A minibinder against a bacterial collagen-like protein

The starting design was a 66-residue minibinder that laid two helices across the strands and loops of a bacterial collagen-like protein. All structures and binding effects described here were computed, and none was measured.

Target sequence: MDYHKHNKSCCCCNHGMQGKPGPQGPRGPQGEPGQGVRPSYFNAVMQGGFQDVIPEGDVNFLLAVQSGDFSFSPNTAEIVVNTEGIYRIDYSLLIRPGTGLLNIAYAVAINGLENPLSFFGTYSDEQSGSQRTELTGMFITPIAAGSTVVLRNKSSTADYLAGTGIDHQAVNHASILLQRIA

Starting binder: QYLLEGLSPEEQQQVLEAVKEQFAEVDDEMLDDDGNVKPGYTKEEYEEDKEVMQKYLQEVIKEIQQ

Co-folded model of the target and the binder:
């Protein structure tokens, strides 16, 4: 092809030689003028009730609204992303800590591997059984088509999520949103 | 209004069974083996949570029937 791939005189040894990444042609046709990013979205929740999430366990969701680019079954944890893209992911938990120490961390595992930007947590040594503590996280990551996504308890203790006891309302004790942004 | 919108009949049934289980499990979470409210909860909290989950279950049932 052309000498553009030529790297002789480059001694690009210091910066770009991690392999010729070159800003590889755009991600396929999506880079063409006049084409917007097609909406691809998934929002799942678990409302009311309780959920016991053991250490290294994954959060279950019940109801989902989505664009059709995802595979998900009610009352399960796993979301399969069928369309490649760069996603914004938001999640929210409502935790009933019980008595004593709250010391928790959650992360999103993609293909079984926790994304390092997805770790969010909180700590308190004065919690009571009547409290509810909200934990939220948000991050952006590329996701390949066919990837699995779960929200995982990375704490060493089980967590109780509870969507009751809030002024007679059944509220979400778990929520996750995946929105393709590119 | 559209809790179950877009779900197949099989998925709707899965939701119904999950909510029935959540309703039944309020007792497991909040009552001890003798039927007393566990430490950390009040009787008023237990009665509220049963009421809330019963109403939620009825809403799901109504949507399946529509």
């Amino acid at each position: 092809m052309d000498y553009h791939k030529h790297n002789k005189s480059c001694c690009c040894c210091n910066h770009g030689m991690q392999g010729k990444p070159g800003p590889q042609g755009p991600r396929g046709p999506q880079g063409e003028p006049g084409q917007g990013v097609r909406p691809s979205y998934f929002n799942a929740v678990m409302q009311g009730g309780f959920q016991d999430v053991i250490p290294e366990g994954d959060v279950n969701f019940l109801l989902a609204v989505q664009s059709g680019d995802f595979s998900f079954s009610p009352n399960t944890a796993e979301i399969v992303v069928n369309t490649e893209g760069i996603y914004r992911i938001d999640y929210s938990l409502l935790i009933r800590p019980g008595t004593g120490l709250l010391n928790i961390a959650y992360a999103v595992a993609i293909n079984g591997l926790e994304n390092p930007l997805s770790f969010f947590g909180t700590y308190s040594d004065e919690q009571s059984g009547s409290q509810r503590t909200e934990l939220t996280g948000m991050f952006i990551t590329p996701i390949a088509a066919g990837s699995t996504v779960v929200l995982r308890n990375k704490s060493s203790t089980a967590d109780y999520l509870a969507g009751t006891g809030i002024d007679h309302q059944a509220v979400n004790h778990a929520s996750i949103l995946l929105q393709r942004i590119a | 209004q559209y809790l179950l919108e877009g779900l197949s009949p099989e998925e709707q049934q899965q939701v119904l069974e999950a909510v029935k289980e959540q309703f039944a499990e309020v007792d497991d979470e909040m009552l001890d083996d003798d039927g007393n409210v566990k430490p950390g909860y009040t009787k008023e909290e237990y009665e509220e949570d049963k009421e809330v989950m019963q109403k939620y279950l009825q809403e799901v049932i109504k949507e399946i029937q529509q």

On the binder's first helix, V15 sat against target L62, L63 and P74, while V26, E29 and M30 gathered around target F50. The second helix followed the target loop from T164 to A170, with binder E48 and D49 hydrogen bonding to it and V52, M53 and Y56 packing alongside. Each candidate was built on the baseline, the best design up to that point, and compared with it.

The first candidate changed Y to F at position 41, and its predicted affinity for the target was maintained. Both rings rested against target R96 from a binder loop, suggesting that the tyrosine hydroxyl added little in this setting. The baseline kept Y41.

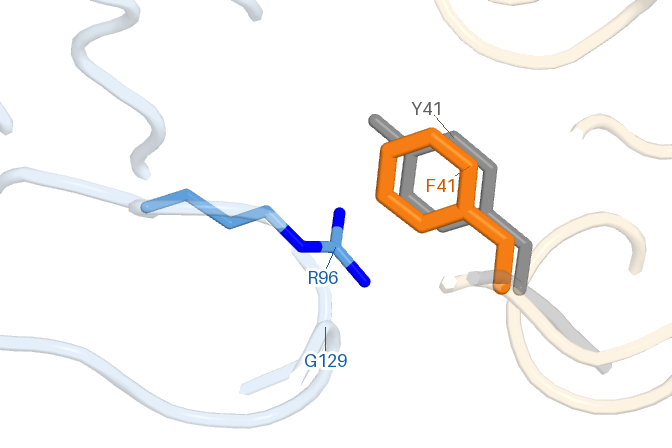
Y to F at position 41, with the old side chain in gray, the new one in orange, and target R96 and G129 in blue. The close-ups each come from a single predicted structure, whose polar contacts are dashed; only those that persist from model to model count as bonds in the text.

As a result of V to Y at position 15, a great deal of predicted affinity was lost. Valine had fitted against the nonpolar patch of target L62, L63 and P74, whereas the tyrosine variant could not be placed reliably. The ring was probably too bulky for the site, and V15 stayed.

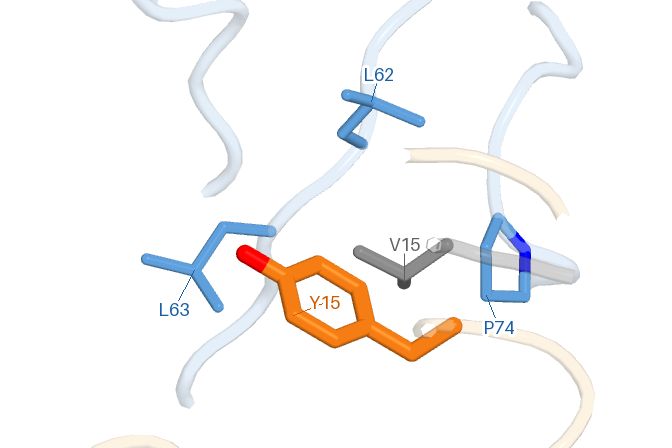
V to Y at position 15, with target L62, L63 and P74.

Carrying Q to Y at position 14, the modelled complex appeared less stable than the baseline. Glutamine had leaned on target P74 from the first helix, but tyrosine found no lasting partner. A new contact between binder Q22 and target G49 apparently did not compensate, and the substitution was dropped.

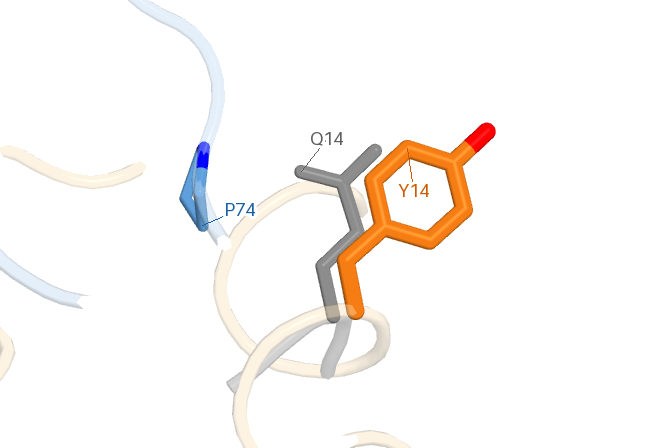
Q to Y at position 14, with target P74.

The binder with E to K at position 45 was predicted to underperform the baseline. On the second helix, glutamate had only grazed target S130, while lysine lay against G165 and hydrogen bonded to its backbone. Binder E29 gained a hydrogen bond to target Y160, but D49 lost its salt bridge to target R96, and Y56 its hydrogen bond to target Q47. A positive charge may have been unwelcome near R96. E45 was retained.

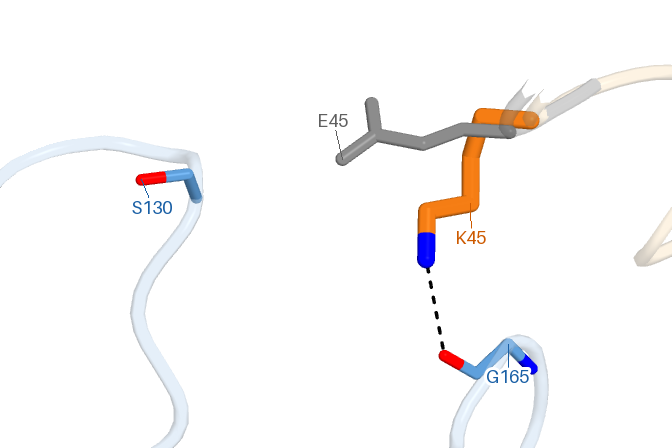
E to K at position 45, with target S130 and G165.

Next came E to V at position 48, whose computed binding was weaker than that of the baseline. Glutamate had touched target G165 and H168 and accepted a hydrogen bond from the H168 backbone. Valine, which has no polar side-chain atoms, kept only the packing on H168, a likely reason for the decline. Target R96 also switched its salt bridge from binder D49 to E29. The candidate was set aside.

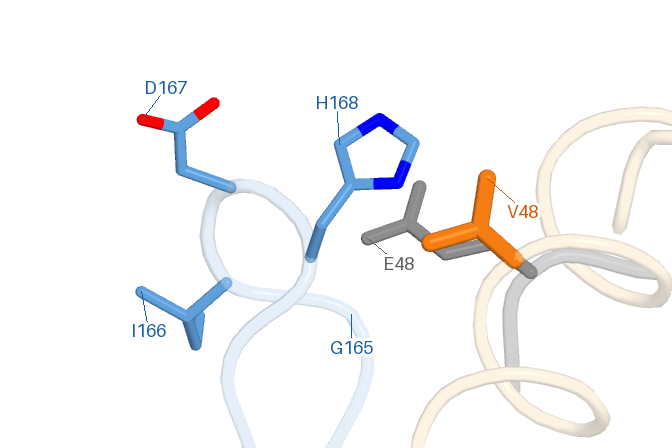
E to V at position 48, with target G165, I166, D167 and H168.

The bottom line on Y to N at position 56 was that predicted binding was unaffected. Tyrosine had hydrogen bonded to target Q47 and packed against Q47 and A170, both of which the shorter asparagine hardly reached. Those contacts seemed dispensable here, though the baseline kept Y56.

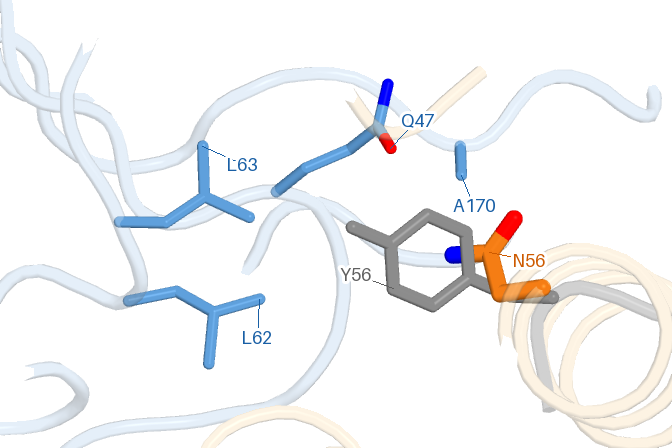
Y to N at position 56, with target Q47, L62, L63 and A170.

With Y to L at position 41, V to I at position 52 and M to Q at position 53, predicted affinity decreased. L41 only brushed target R96 and G129, I52 added a contact with target Q169, and Q53 kept target G48 and T164 but lost G49. Poorer packing at 41 or 53 may have been responsible, but the effects could not be separated. None of the three was kept.

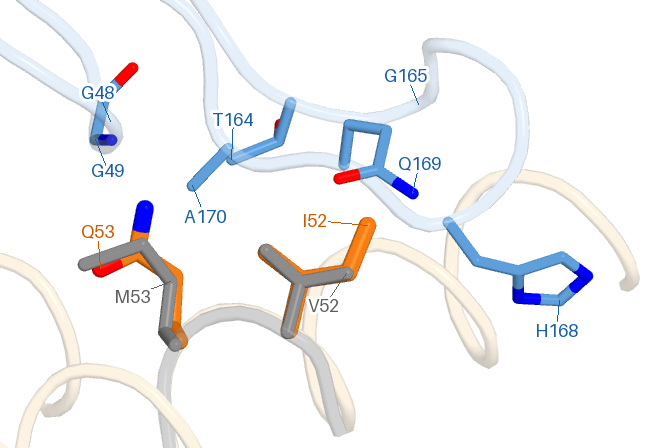
V to I at position 52 and M to Q at position 53, with target residues including G48, G49, T164, H168 and Q169.

As a result of Q to M at position 14, V to A at position 15 and E to K at position 29, predicted affinity was lost. M14 still met target P74, and K29 left target Y160 but formed a salt bridge with D52. The small A15, however, scarcely reached the patch that valine had covered. That loss plausibly outweighed the new charge pair, although no substitution was tested alone. The baseline stood.

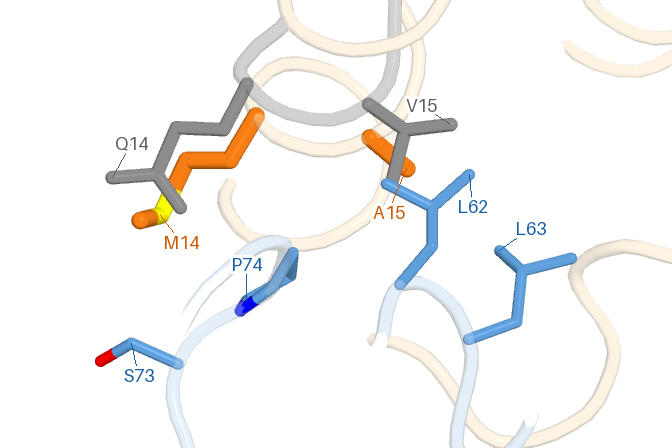
V to A at position 15 and Q to M at position 14, with target L62, L63, S73 and P74.

Carrying E to Q at position 11, E to R at position 29 and E to Q at position 59, the modelled complex appeared more stable than the baseline. Q11 touched target P74 as before, and position 59 had no steady contact in either form. R29 gave up target F50 but stayed against Y160 and paired with the acidic D52. Elsewhere, binder Q22 reached target G49 and E51 hydrogen bonded to target H168, while D49 lost its salt bridge to R96. The arginine's charge pair was an attractive explanation, but shedding negative charge generally could also have helped. All three substitutions entered the baseline.

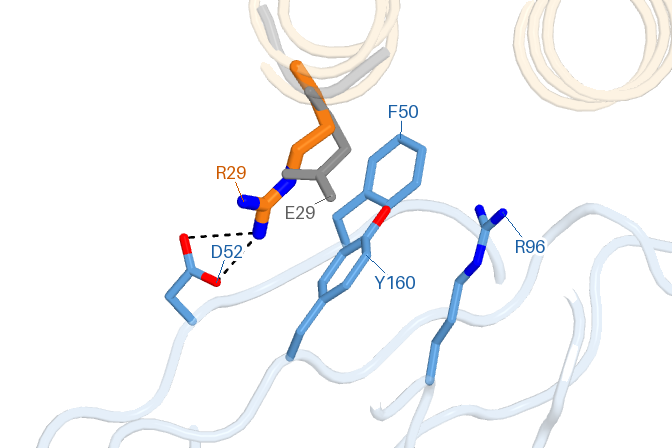
E to R at position 29, with target F50, D52, R96 and Y160.

The binder with E to D at position 48 was predicted to match this baseline. The shorter acid still lay against target G165 and H168 and bonded to the H168 backbone, but lost glutamate's bond to the D167 backbone. A new hydrogen bond from the backbone of binder G40 to target R96 may have offset this. The baseline was unchanged.

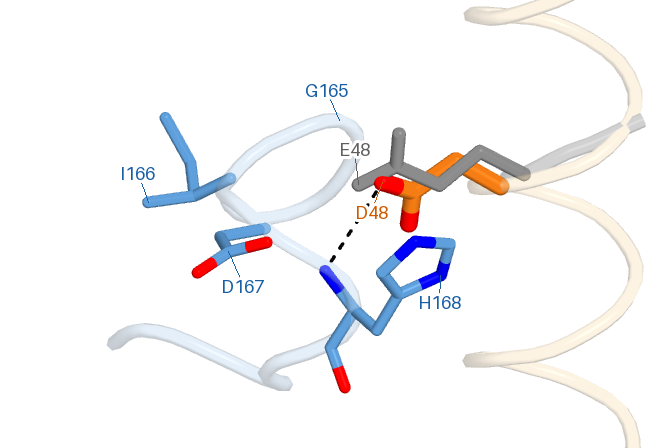
E to D at position 48, with target G165, I166, D167 and H168.

For D to S at position 49, computed binding was stronger than that of the baseline. Serine kept the hydrogen bond to target T164, giving up aspartate's packing there and its bond to the G165 backbone. The gains lay nearby: the backbone of binder G40 bonded to target R96, Y41 bonded to target Y160, and E45 formed a salt bridge with target R132. A small, neutral residue may have let its neighbours settle while avoiding the cost of burying an unpaired charge. S49 was carried forward.

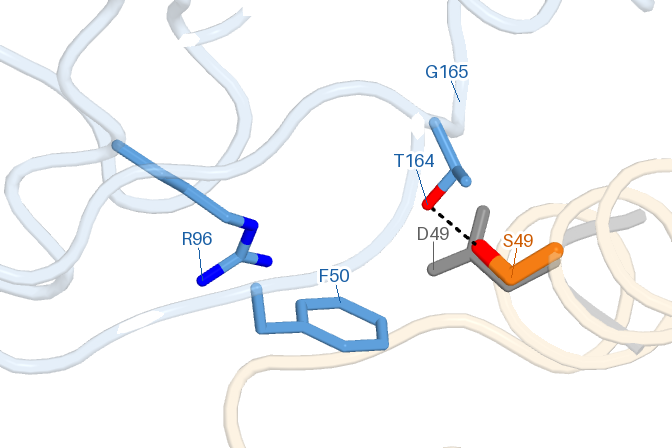
D to S at position 49, with target F50, R96, T164 and G165.

The bottom line on R to V at position 29, M to L at position 53 and Y to S at position 56 was far poorer predicted binding. V29 still touched target F50 and Y160 but could not pair with D52. L53 lost methionine's hold on target G48, G49 and T164, and S56 no longer reached Q47. Since asparagine had been tolerated at 56, positions 29 and 53 were the likelier causes, though the losses may have compounded. All three were discarded.

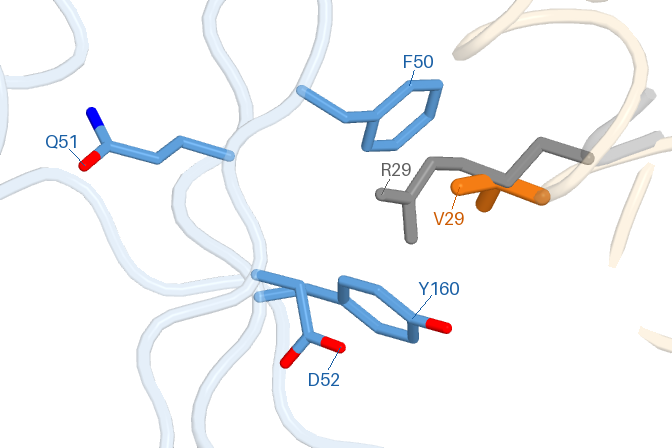
R to V at position 29, with target F50, Q51, D52 and Y160.

When E to D at position 48 was tried again, now beside S49, predicted affinity increased. Glutamate had bonded to the backbone of target I166, D167 and H168, whereas aspartate bonded to that of G165, D167 and H168, with the same packing partners. Binder D49 had previously engaged G165, so its replacement may have freed that site for D48. This would explain why the same substitution had been neutral earlier. D48 joined the baseline.

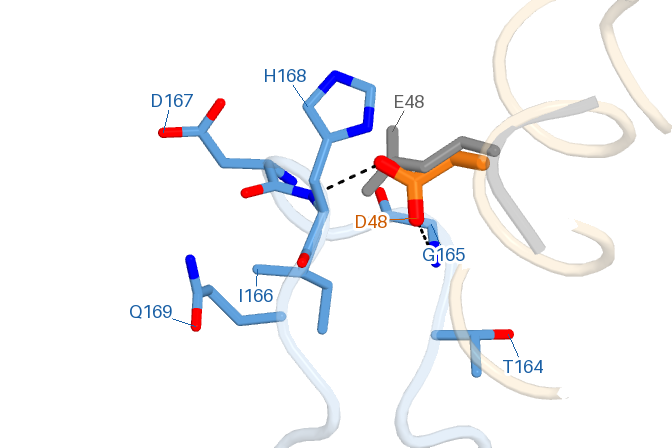
E to D at position 48, with the target residues from T164 to Q169.

As a result of E to Y at position 51, predicted affinity was neither gained nor lost. This second-helix position traded a hydrogen bond to target H168 for packing against it, and binder D48 picked up a bond to the target I166 backbone. The exchange seemed roughly even, and E51 remained.

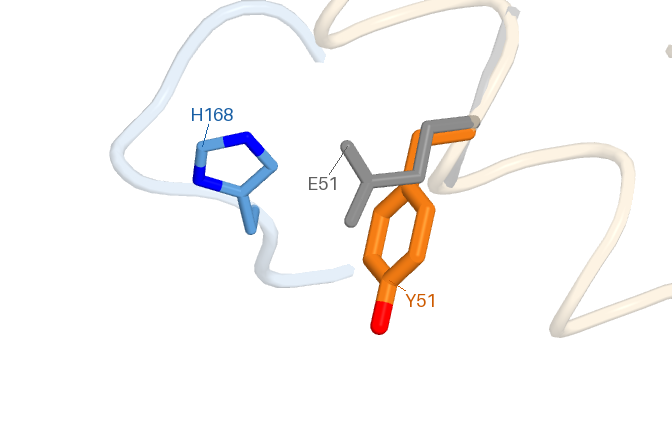
E to Y at position 51, with target H168.

Carrying L to T at position 3, R to E at position 29 and S to E at position 49, the modelled complex appeared much less stable than the baseline. In the binder's opening loop, T3 kept little of leucine's contact with target L63. E29 held on to target F50 but lost Y160 and the D52 salt bridge. E49 bonded to target T164 and the backbones of G49 and G165 and touched F50, yet binder D48 lost its bond to G165 and V26 lost F50. The longer acid may have displaced its neighbours, but the blame could not be apportioned. The candidate was not kept.

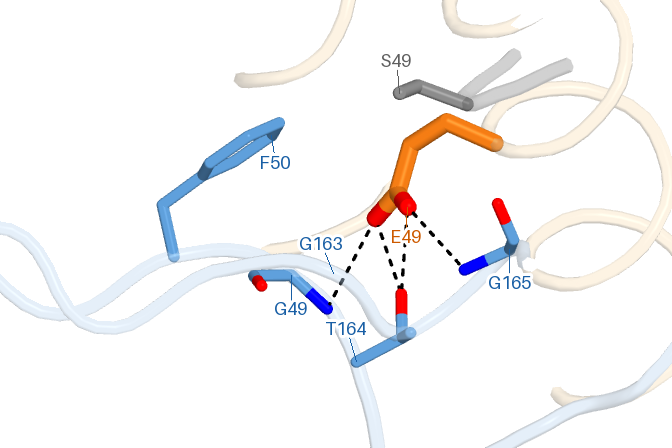
S to E at position 49, with target G49, F50, G163, T164 and G165.

The best design overall therefore carried Q11, R29, D48, S49 and Q59. It was predicted to bind far better than the starting design, and its interface was modelled with confidence.

Final binder: QYLLEGLSPEQQQQVLEAVKEQFAEVDDRMLDDDGNVKPGYTKEEYEDSKEVMQKYLQQVIKEIQQ

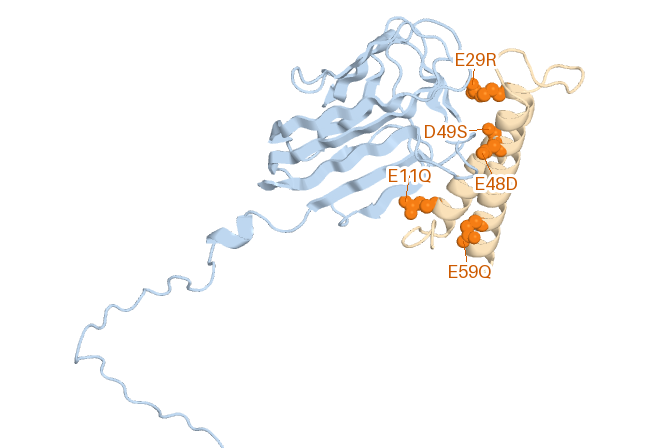
The whole final complex, with the target in pale blue, the binder in pale orange, and side chains that differ from the start as orange spheres.

On the binder's first helix, the predictions favored a medium-sized nonpolar residue at 15 against target L62, L63 and P74. Tyrosine fared badly there, and alanine was part of a weaker candidate. They preferred glutamine to tyrosine at 14. They also appeared to favor arginine at 29, reaching target D52 while lying on F50 and Y160, although that position was never changed alone.

On the second helix, the predictions favored an acid at 48 to engage the target backbone from G165 to H168, ideally aspartate combined with a small, neutral serine at 49 bonding to T164. They supported keeping glutamate at 45 near target R96 and R132 and, less certainly, methionine at 53 over target G48 and G49. Binder positions 41, 51 and 56 each tolerated a substitution. The choices to avoid were lysine at 45, valine at 48 and, probably, an acid at 29 or 49.